Biochemist: The target is a bacterial HicB-like antitoxin domain-containing protein: MLYPVHIEPGDATHAHGITVPDFPGCFSAADDWSEIPGKVQEVAEAHFADGEPMPGPSDLQRWVESRQYEGGFWLLVDIDRSRGSID

The starting nanobody, numbered sequentially, is: EVQLLESGGGEVQPGGSLRLSCAASGSPITDYINSWYRQAPGKQREWVSTIFPGGGTFYAESVKGRFTISRDNAKNTLYLQMSSLRAEDTAVYYCARQHVLRGSSDLLKMYWGQGTLVTVKP

Modelled complex:
Amino acid sequence: MLYPVHIEPGDATHAHGITVPDFPGCFSAADDWSEIPGKVQEVAEAHFADGEPMPGPSDLQRWVESRQYEGGFWLLVDIDRSRGSID
Amino acid sequence: EVQLLESGGGEVQPGGSLRLSCAASGSPITDYINSWYRQAPGKQREWVSTIFPGGGTFYAESVKGRFTISRDNAKNTLYLQMSSLRAEDTAVYYCARQHVLRGSSDLLKMYWGQGTLVTVKP
């Protein structure tokens, strides 16, 4: 399912900052742009590792309208909610 | 080495206000994701608020509209302005930092302060 993900672009010194607002307190980072989808999946799985149900995605419009962060941008990132059940 | 020291806790009446501070030593506050957490007696530590290096802010639903996270980069200090305090806000409040330096083996490593007690009288 596609989740809104906020990206604060990094630079030569800083990794890219990653926030998944539908998962309160869920933050990650990636050294490279291509790593972002994998880091999002990894942190989502770790965040709910104790068996709590992963909430469904909110509409991106909710976050864009709030102007909660102006220094970055939003992506829609696919999170596979069933990966934790595969042997 | 990162050292974090919270201050500004104390006793307050319901509806009152407090401002917490977290002074940091070492690397600039802008090299980290900076957060406040709290732990009430007998409960697990819960996330309260976060400010990103670029200034983006995020809040737990239970505090949204009542708490404001901010920072002073020149003083390397994180703040939490708490307003409209309630009995359920009674907790030890911790500041925390997570590394965002590229290529670091310590990427996202959590550094914690010692905590400051906030008591909202019933």

Structural biologist: The structures and binding effects here, however plausible, are predictions rather than measurements.

Biochemist: In the first round, does the Thr50Ile variant hold onto the target as well as before?

Structural biologist: No, it is predicted to hold on far less well. In the binder's CDR2, Thr50 rests against target Phe27. Isoleucine may be too bulky there, but the variant has no reliable modelled pose to show why.

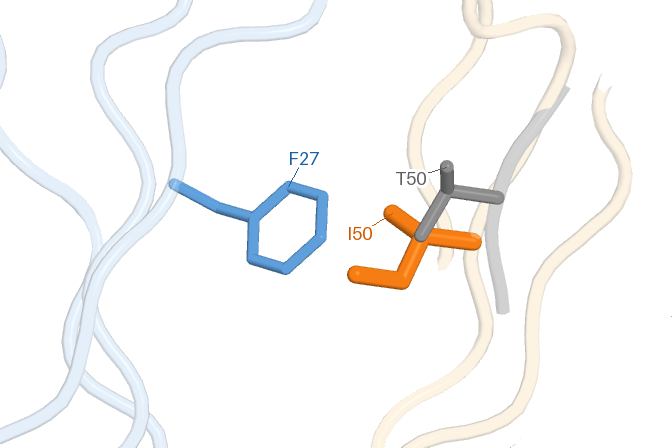
Thr50Ile beside target Phe27, with the old side chain gray, the new one orange and the target blue. The close-ups each come from a single predicted structure, whose polar contacts are dashed; only those that persist from model to model count as bonds in the text.

Biochemist: Is binding preserved, improved or reduced following Pro53Asn?

Structural biologist: Preserved, by prediction. This CDR2 proline only grazes target Glu8, and asparagine only grazes target His14, so little seems at stake. The parent stays.

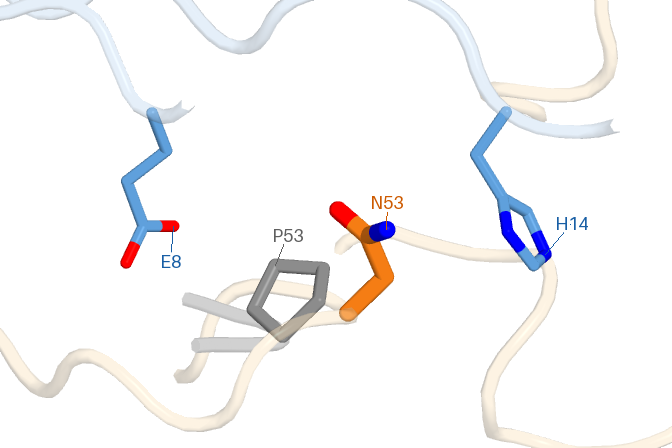
Pro53Asn with target Glu8 and His14.

Biochemist: Characterise the effect of Leu108Tyr.

Structural biologist: Unfavourable: predicted binding suffers. The CDR3 leucine sits against target Ser28 and Ala29, which tyrosine hardly reaches. Elsewhere a hydrogen bond forms to target Gln68, but polar links to target Glu8, His14 and Asp32 disappear.

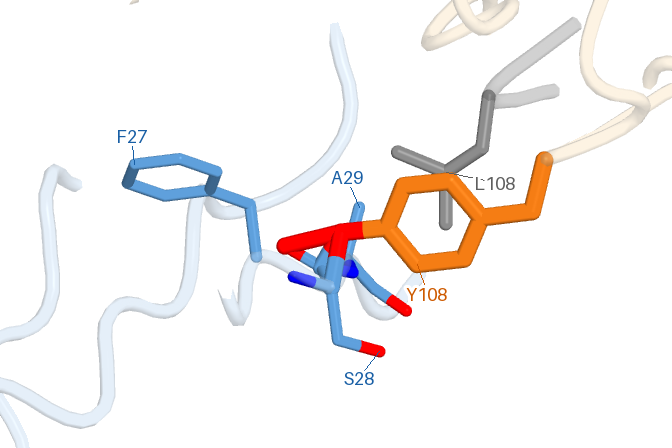
Leu108Tyr with target Phe27, Ser28 and Ala29.

Biochemist: Where does Thr57His stand relative to the parent?

Structural biologist: Ahead in predicted binding, so it becomes the parent. The CDR2 threonine skims target Gln68 and Tyr69, and histidine skims only Gln68. The contacts don't explain the gain.

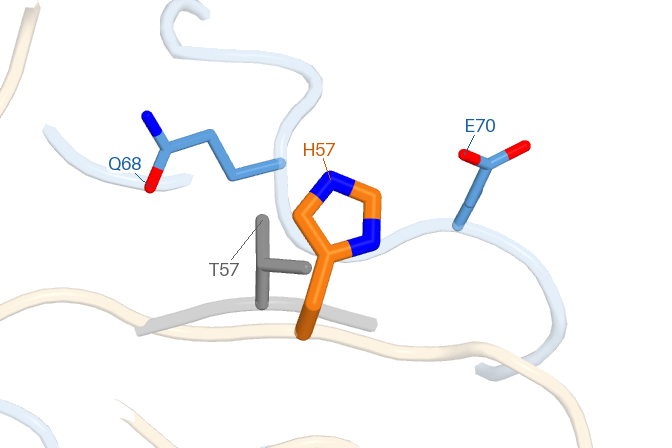
Thr57His with target Gln68 and Glu70.

Biochemist: Assume Phe58Gly is introduced. Is binding predicted to drop?

Structural biologist: No, it stays about level, and the parent is kept. The CDR2 ring's packing against target Thr19, Phe27 and Tyr69 goes. Perhaps in compensation, binder Phe52 now meets that tyrosine, and binder His57 hydrogen-bonds with it backbone to backbone.

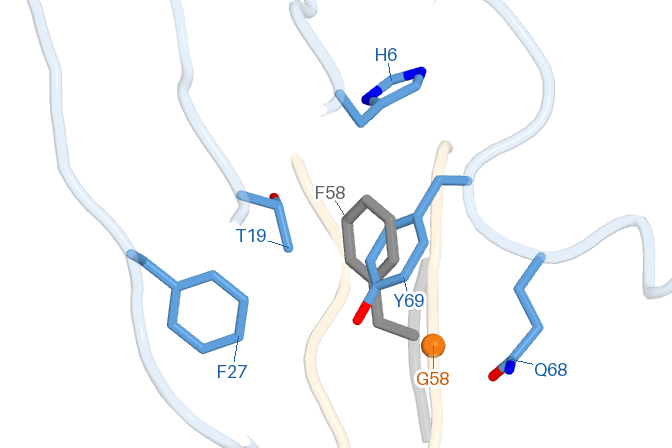
Phe58Gly with target Thr19, Phe27, Gln68 and Tyr69.

Biochemist: Does the Leu101Val variant still hold on as well?

Structural biologist: Yes, about as well in the predictions. This CDR3 leucine brushes target Thr13 and His14, and valine brushes just Thr13, so shortening it apparently costs little. Leucine stays.

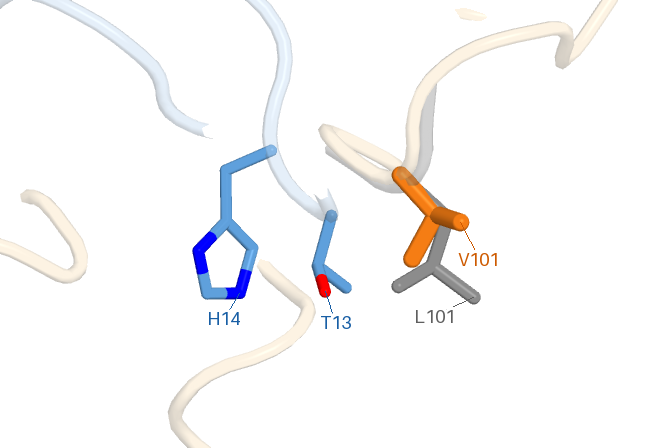
Leu101Val with target Thr13 and His14.

Biochemist: Does Gly55Ala preserve, improve or reduce binding?

Structural biologist: Computed binding is preserved. The glycine has little contact with target Glu8, whereas the backbones of binder Ala55 and Gly56 hydrogen-bond to it. That brings no clear benefit, and the mutation is left behind.

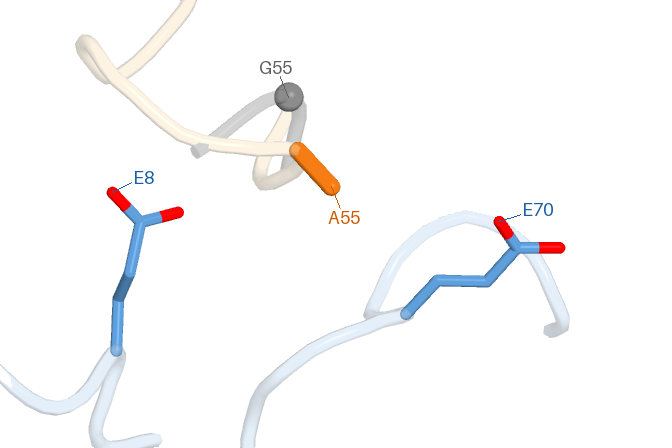
Gly55Ala with target Glu8 and Glu70.

Biochemist: How would you characterise Gly56Arg?

Structural biologist: Favourable: predicted binding improves, giving a new parent. Glycine scarcely meets target Glu8 and Glu70. Arginine extends from CDR2 to lie against target His6, form a salt bridge with Glu8 and hydrogen-bond to the backbones of Gln68 and Glu70. Its reach and positive charge seem to suit this acidic patch, outweighing polar contacts lost elsewhere.

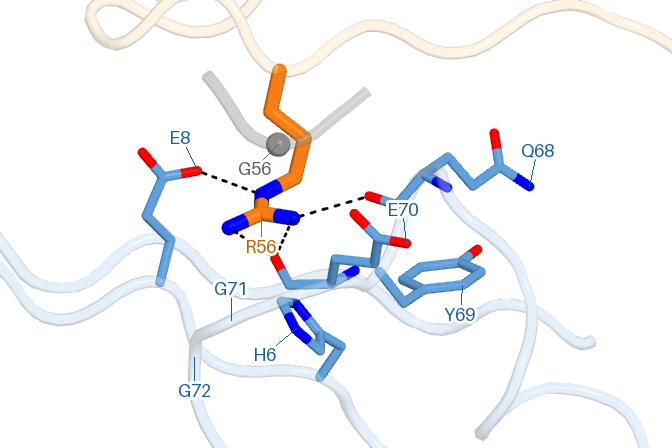
Gly56Arg with target His6, Glu8, Gln68 and Glu70.

Biochemist: Where does Leu108Trp stand against this parent?

Structural biologist: About level in predicted binding, so it isn't adopted. Tryptophan keeps leucine's contacts with target Ser28 and Ala29 and adds Phe27. Size alone therefore seems not to explain the tyrosine result.

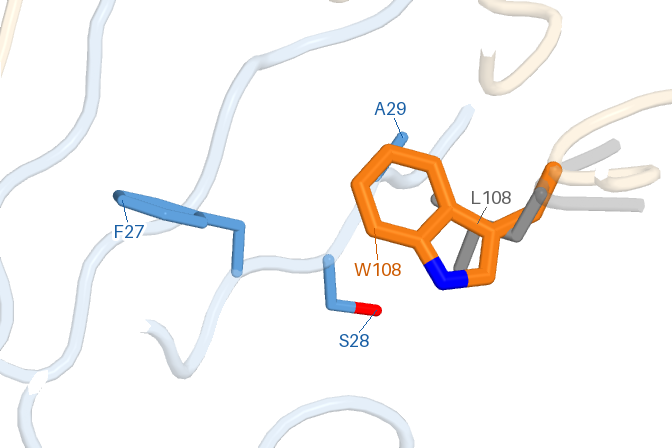
Leu108Trp with target Phe27, Ser28 and Ala29.

Biochemist: Suppose Leu101Asp+Leu108Tyr is introduced. Is binding predicted to drop?

Structural biologist: Yes, steeply. Binder residue 108 leaves target Ser28 and Ala29 for Ala46. Binder residue 101 remains peripheral but now brings a negative charge near target Asp31. Either could hurt, and this round doesn't separate them.

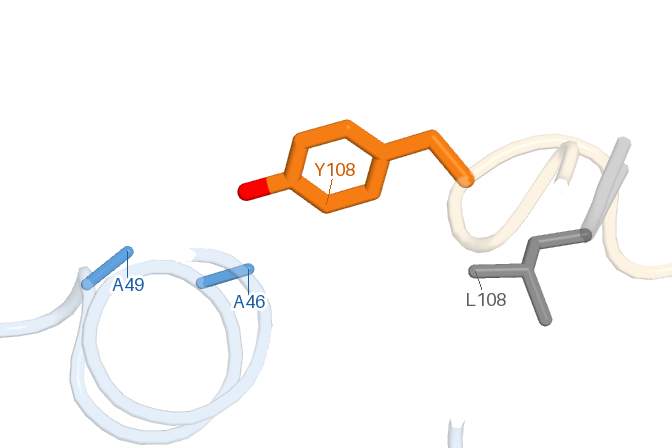
Leu108Tyr with target Ala46 and Ala49, the old binder laid onto the new pose.

Biochemist: Does Phe52Tyr+Arg56Trp hold on as well as the parent?

Structural biologist: No, its predicted hold is much weaker. Binder residue 52 keeps target Glu8 and Phe27 but trades packing on Gly17 for a hydrogen bond to Thr19. Tryptophan covers target Glu8, Thr19 and Tyr69 without arginine's salt bridge or hydrogen bonds. That loss is a plausible cause, though neither mutation is isolated.

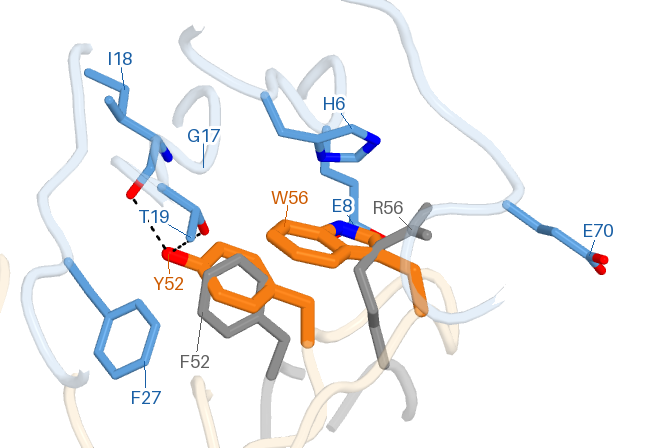
Phe52Tyr+Arg56Trp with target His6, Glu8, Gly17, Thr19 and Phe27.

Biochemist: Is binding preserved, improved or reduced after Arg102Glu?

Structural biologist: Greatly reduced, by prediction. The CDR3 arginine lies along the target loop from Ala12 to Ala15 and hydrogen-bonds to the backbone of target Asp31. Glutamate keeps the backbone pairing with target Thr13 but puts its carboxylate near Asp31, which probably repels it.

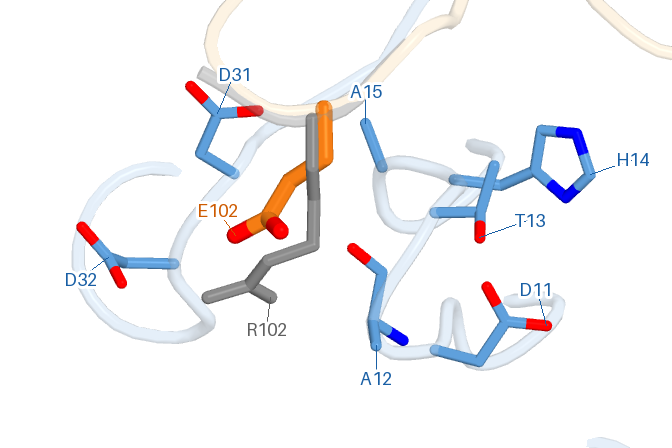
Arg102Glu with target Ala12, Thr13, His14, Ala15 and Asp31.

Biochemist: Characterise the effect of Gly54Arg+His57Ser.

Structural biologist: Favourable: modelled binding improves, and both mutations enter the parent. Where glycine only brushes target Glu8, arginine forms a salt bridge with it and hydrogen-bonds to the backbone of target Pro9. Serine, like histidine, hardly meets target Gln68. Meanwhile binder Gln98 bonds to the backbone of target Phe27, and binder Leu108 shifts to target Glu42 and Val43. The added charge may help, but the credit belongs to the pair.

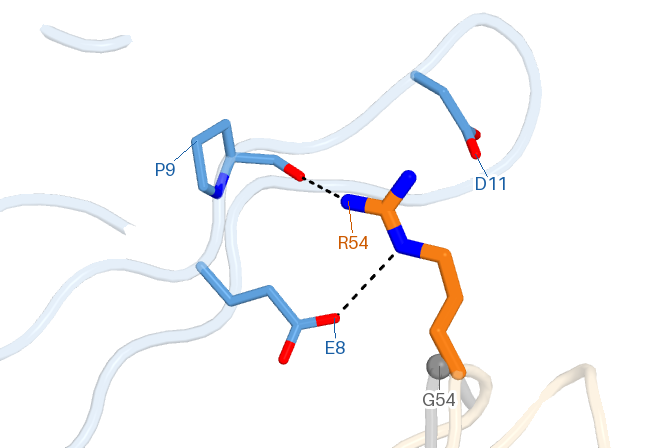
Gly54Arg with target Glu8, Pro9 and Asp11.

Biochemist: Where does Arg102Trp stand relative to that parent?

Structural biologist: Far behind in predicted binding. Tryptophan still touches target Asp31 but gives up arginine's hydrogen bonds and its packing from target Ala12 to Ala15. Binder Arg54 also loses its salt bridge. Bulk apparently cannot replace a flexible, positive side chain here.

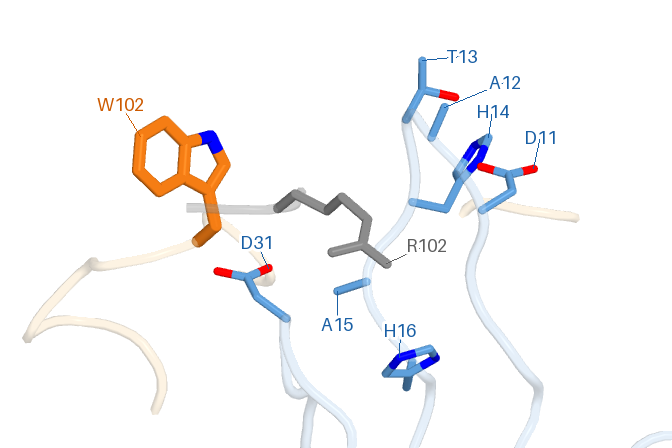
Arg102Trp with target Ala12, Thr13, His14, Ala15 and Asp31.

Biochemist: With Phe58Thr, is binding predicted to drop?

Structural biologist: Yes, sharply. Threonine retains target Gln68 and Tyr69 but loses Thr19 and Phe27, while binder Phe52 loses packing and binder Arg54 its salt bridge. Since glycine is tolerated here in an earlier parent, the cost may depend on how the surrounding CDR2 adjusts.

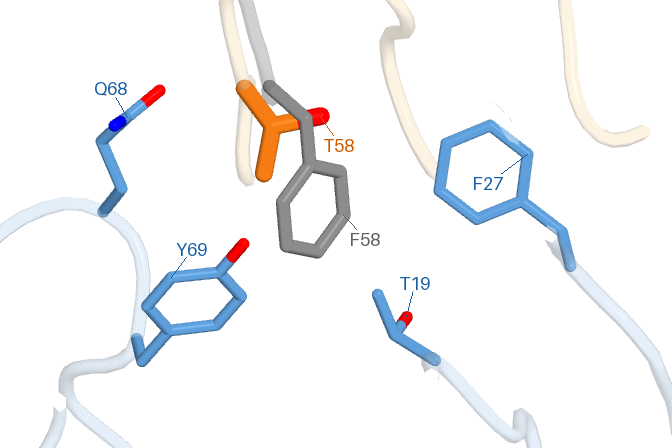
Phe58Thr with target Thr19, Phe27, Gln68 and Tyr69.

Biochemist: Does the Arg56Ser variant hold on as well as before?

Structural biologist: No, it is expected to hold far less well. Serine hydrogen-bonds to target Glu8 but misses His6, Gln68 and Glu70. Neither binder position 54 nor 56 now makes a salt bridge to Glu8, suggesting that length and charge both matter.

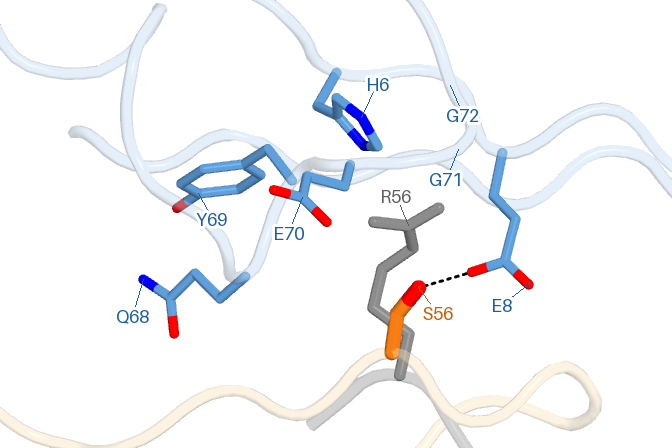
Arg56Ser with target His6, Glu8, Gln68 and Glu70.

Biochemist: Does Arg56Ile+Leu107Arg preserve, improve or reduce binding?

Structural biologist: Predicted binding is reduced. Isoleucine lies against target His6, Glu8 and Gly71 without arginine's polar bonds. In CDR3, Arg107 keeps leucine's contact with target Ala29, bonds to its backbone, touches target Lys39 and pairs with target Asp31. These gains seemingly fail to cover the loss, though the separate effects are unknown.

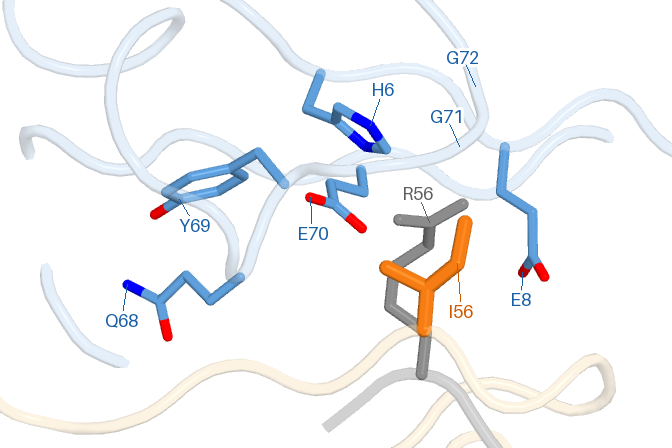
Arg56Ile with target His6, Glu8 and Gly71.

Biochemist: How would you characterise Arg56Ser+Leu108Gly?

Structural biologist: Strongly unfavourable: computed binding suffers badly. Serine again replaces arginine's network with a hydrogen bond to target Glu8, and glycine loses leucine's contacts with target Glu42 and Val43. Arg56Ser is already very costly alone, so glycine's share is unclear.

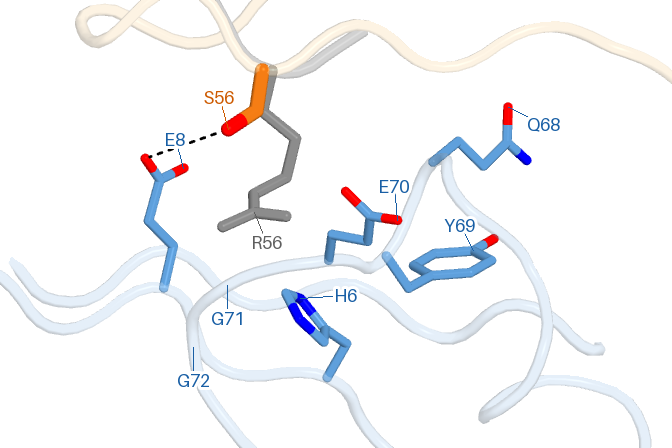
Arg56Ser from the paired mutation, with target His6, Glu8, Gln68 and Glu70.

Biochemist: Which design is best overall?

Structural biologist: The one carrying Gly54Arg+Gly56Arg+Thr57Ser relative to the start. Its predicted binding is far better than the starting design's, and its interface is confidently modelled: EVQLLESGGGEVQPGGSLRLSCAASGSPITDYINSWYRQAPGKQREWVSTIFPRGRSFYAESVKGRFTISRDNAKNTLYLQMSSLRAEDTAVYYCARQHVLRGSSDLLKMYWGQGTLVTVKP

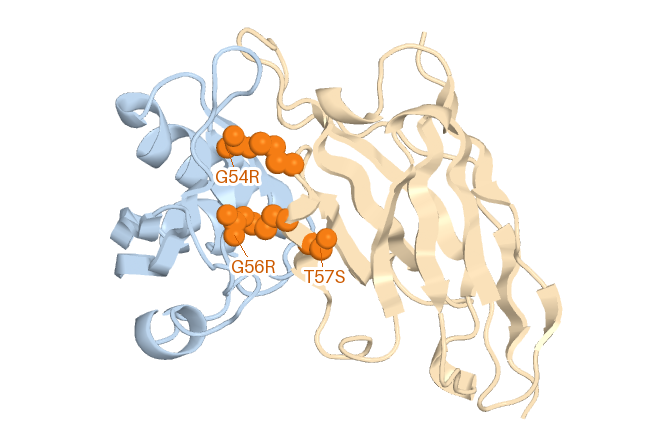
The whole final complex, target pale blue and binder pale orange, with side chains that differ from the start as orange spheres.

Biochemist: What does this target want from a binder?

Structural biologist: The predictions favour long, positive CDR2 side chains around target Glu8: Arg56 most clearly, and Arg54 as introduced with Ser57. Binder Trp47, Thr50, Phe52 and Phe58 supply mostly aromatic packing around target Phe27. In CDR3, Arg102 spans the target's Ala12 to Ala15 loop and Asp31, helped by backbone bonds from binder Val100 and Gly103. Binder Leu107 and Leu108 add nonpolar contact, with tryptophan tolerated at 108.

Binder positions 53, 55 and 101 accept the modest single mutations tried. The predictions argue against replacing Arg56 or Arg102, placing negative charge beside target Asp31, and introducing Ile50, Thr58 or Tyr108 into the binder.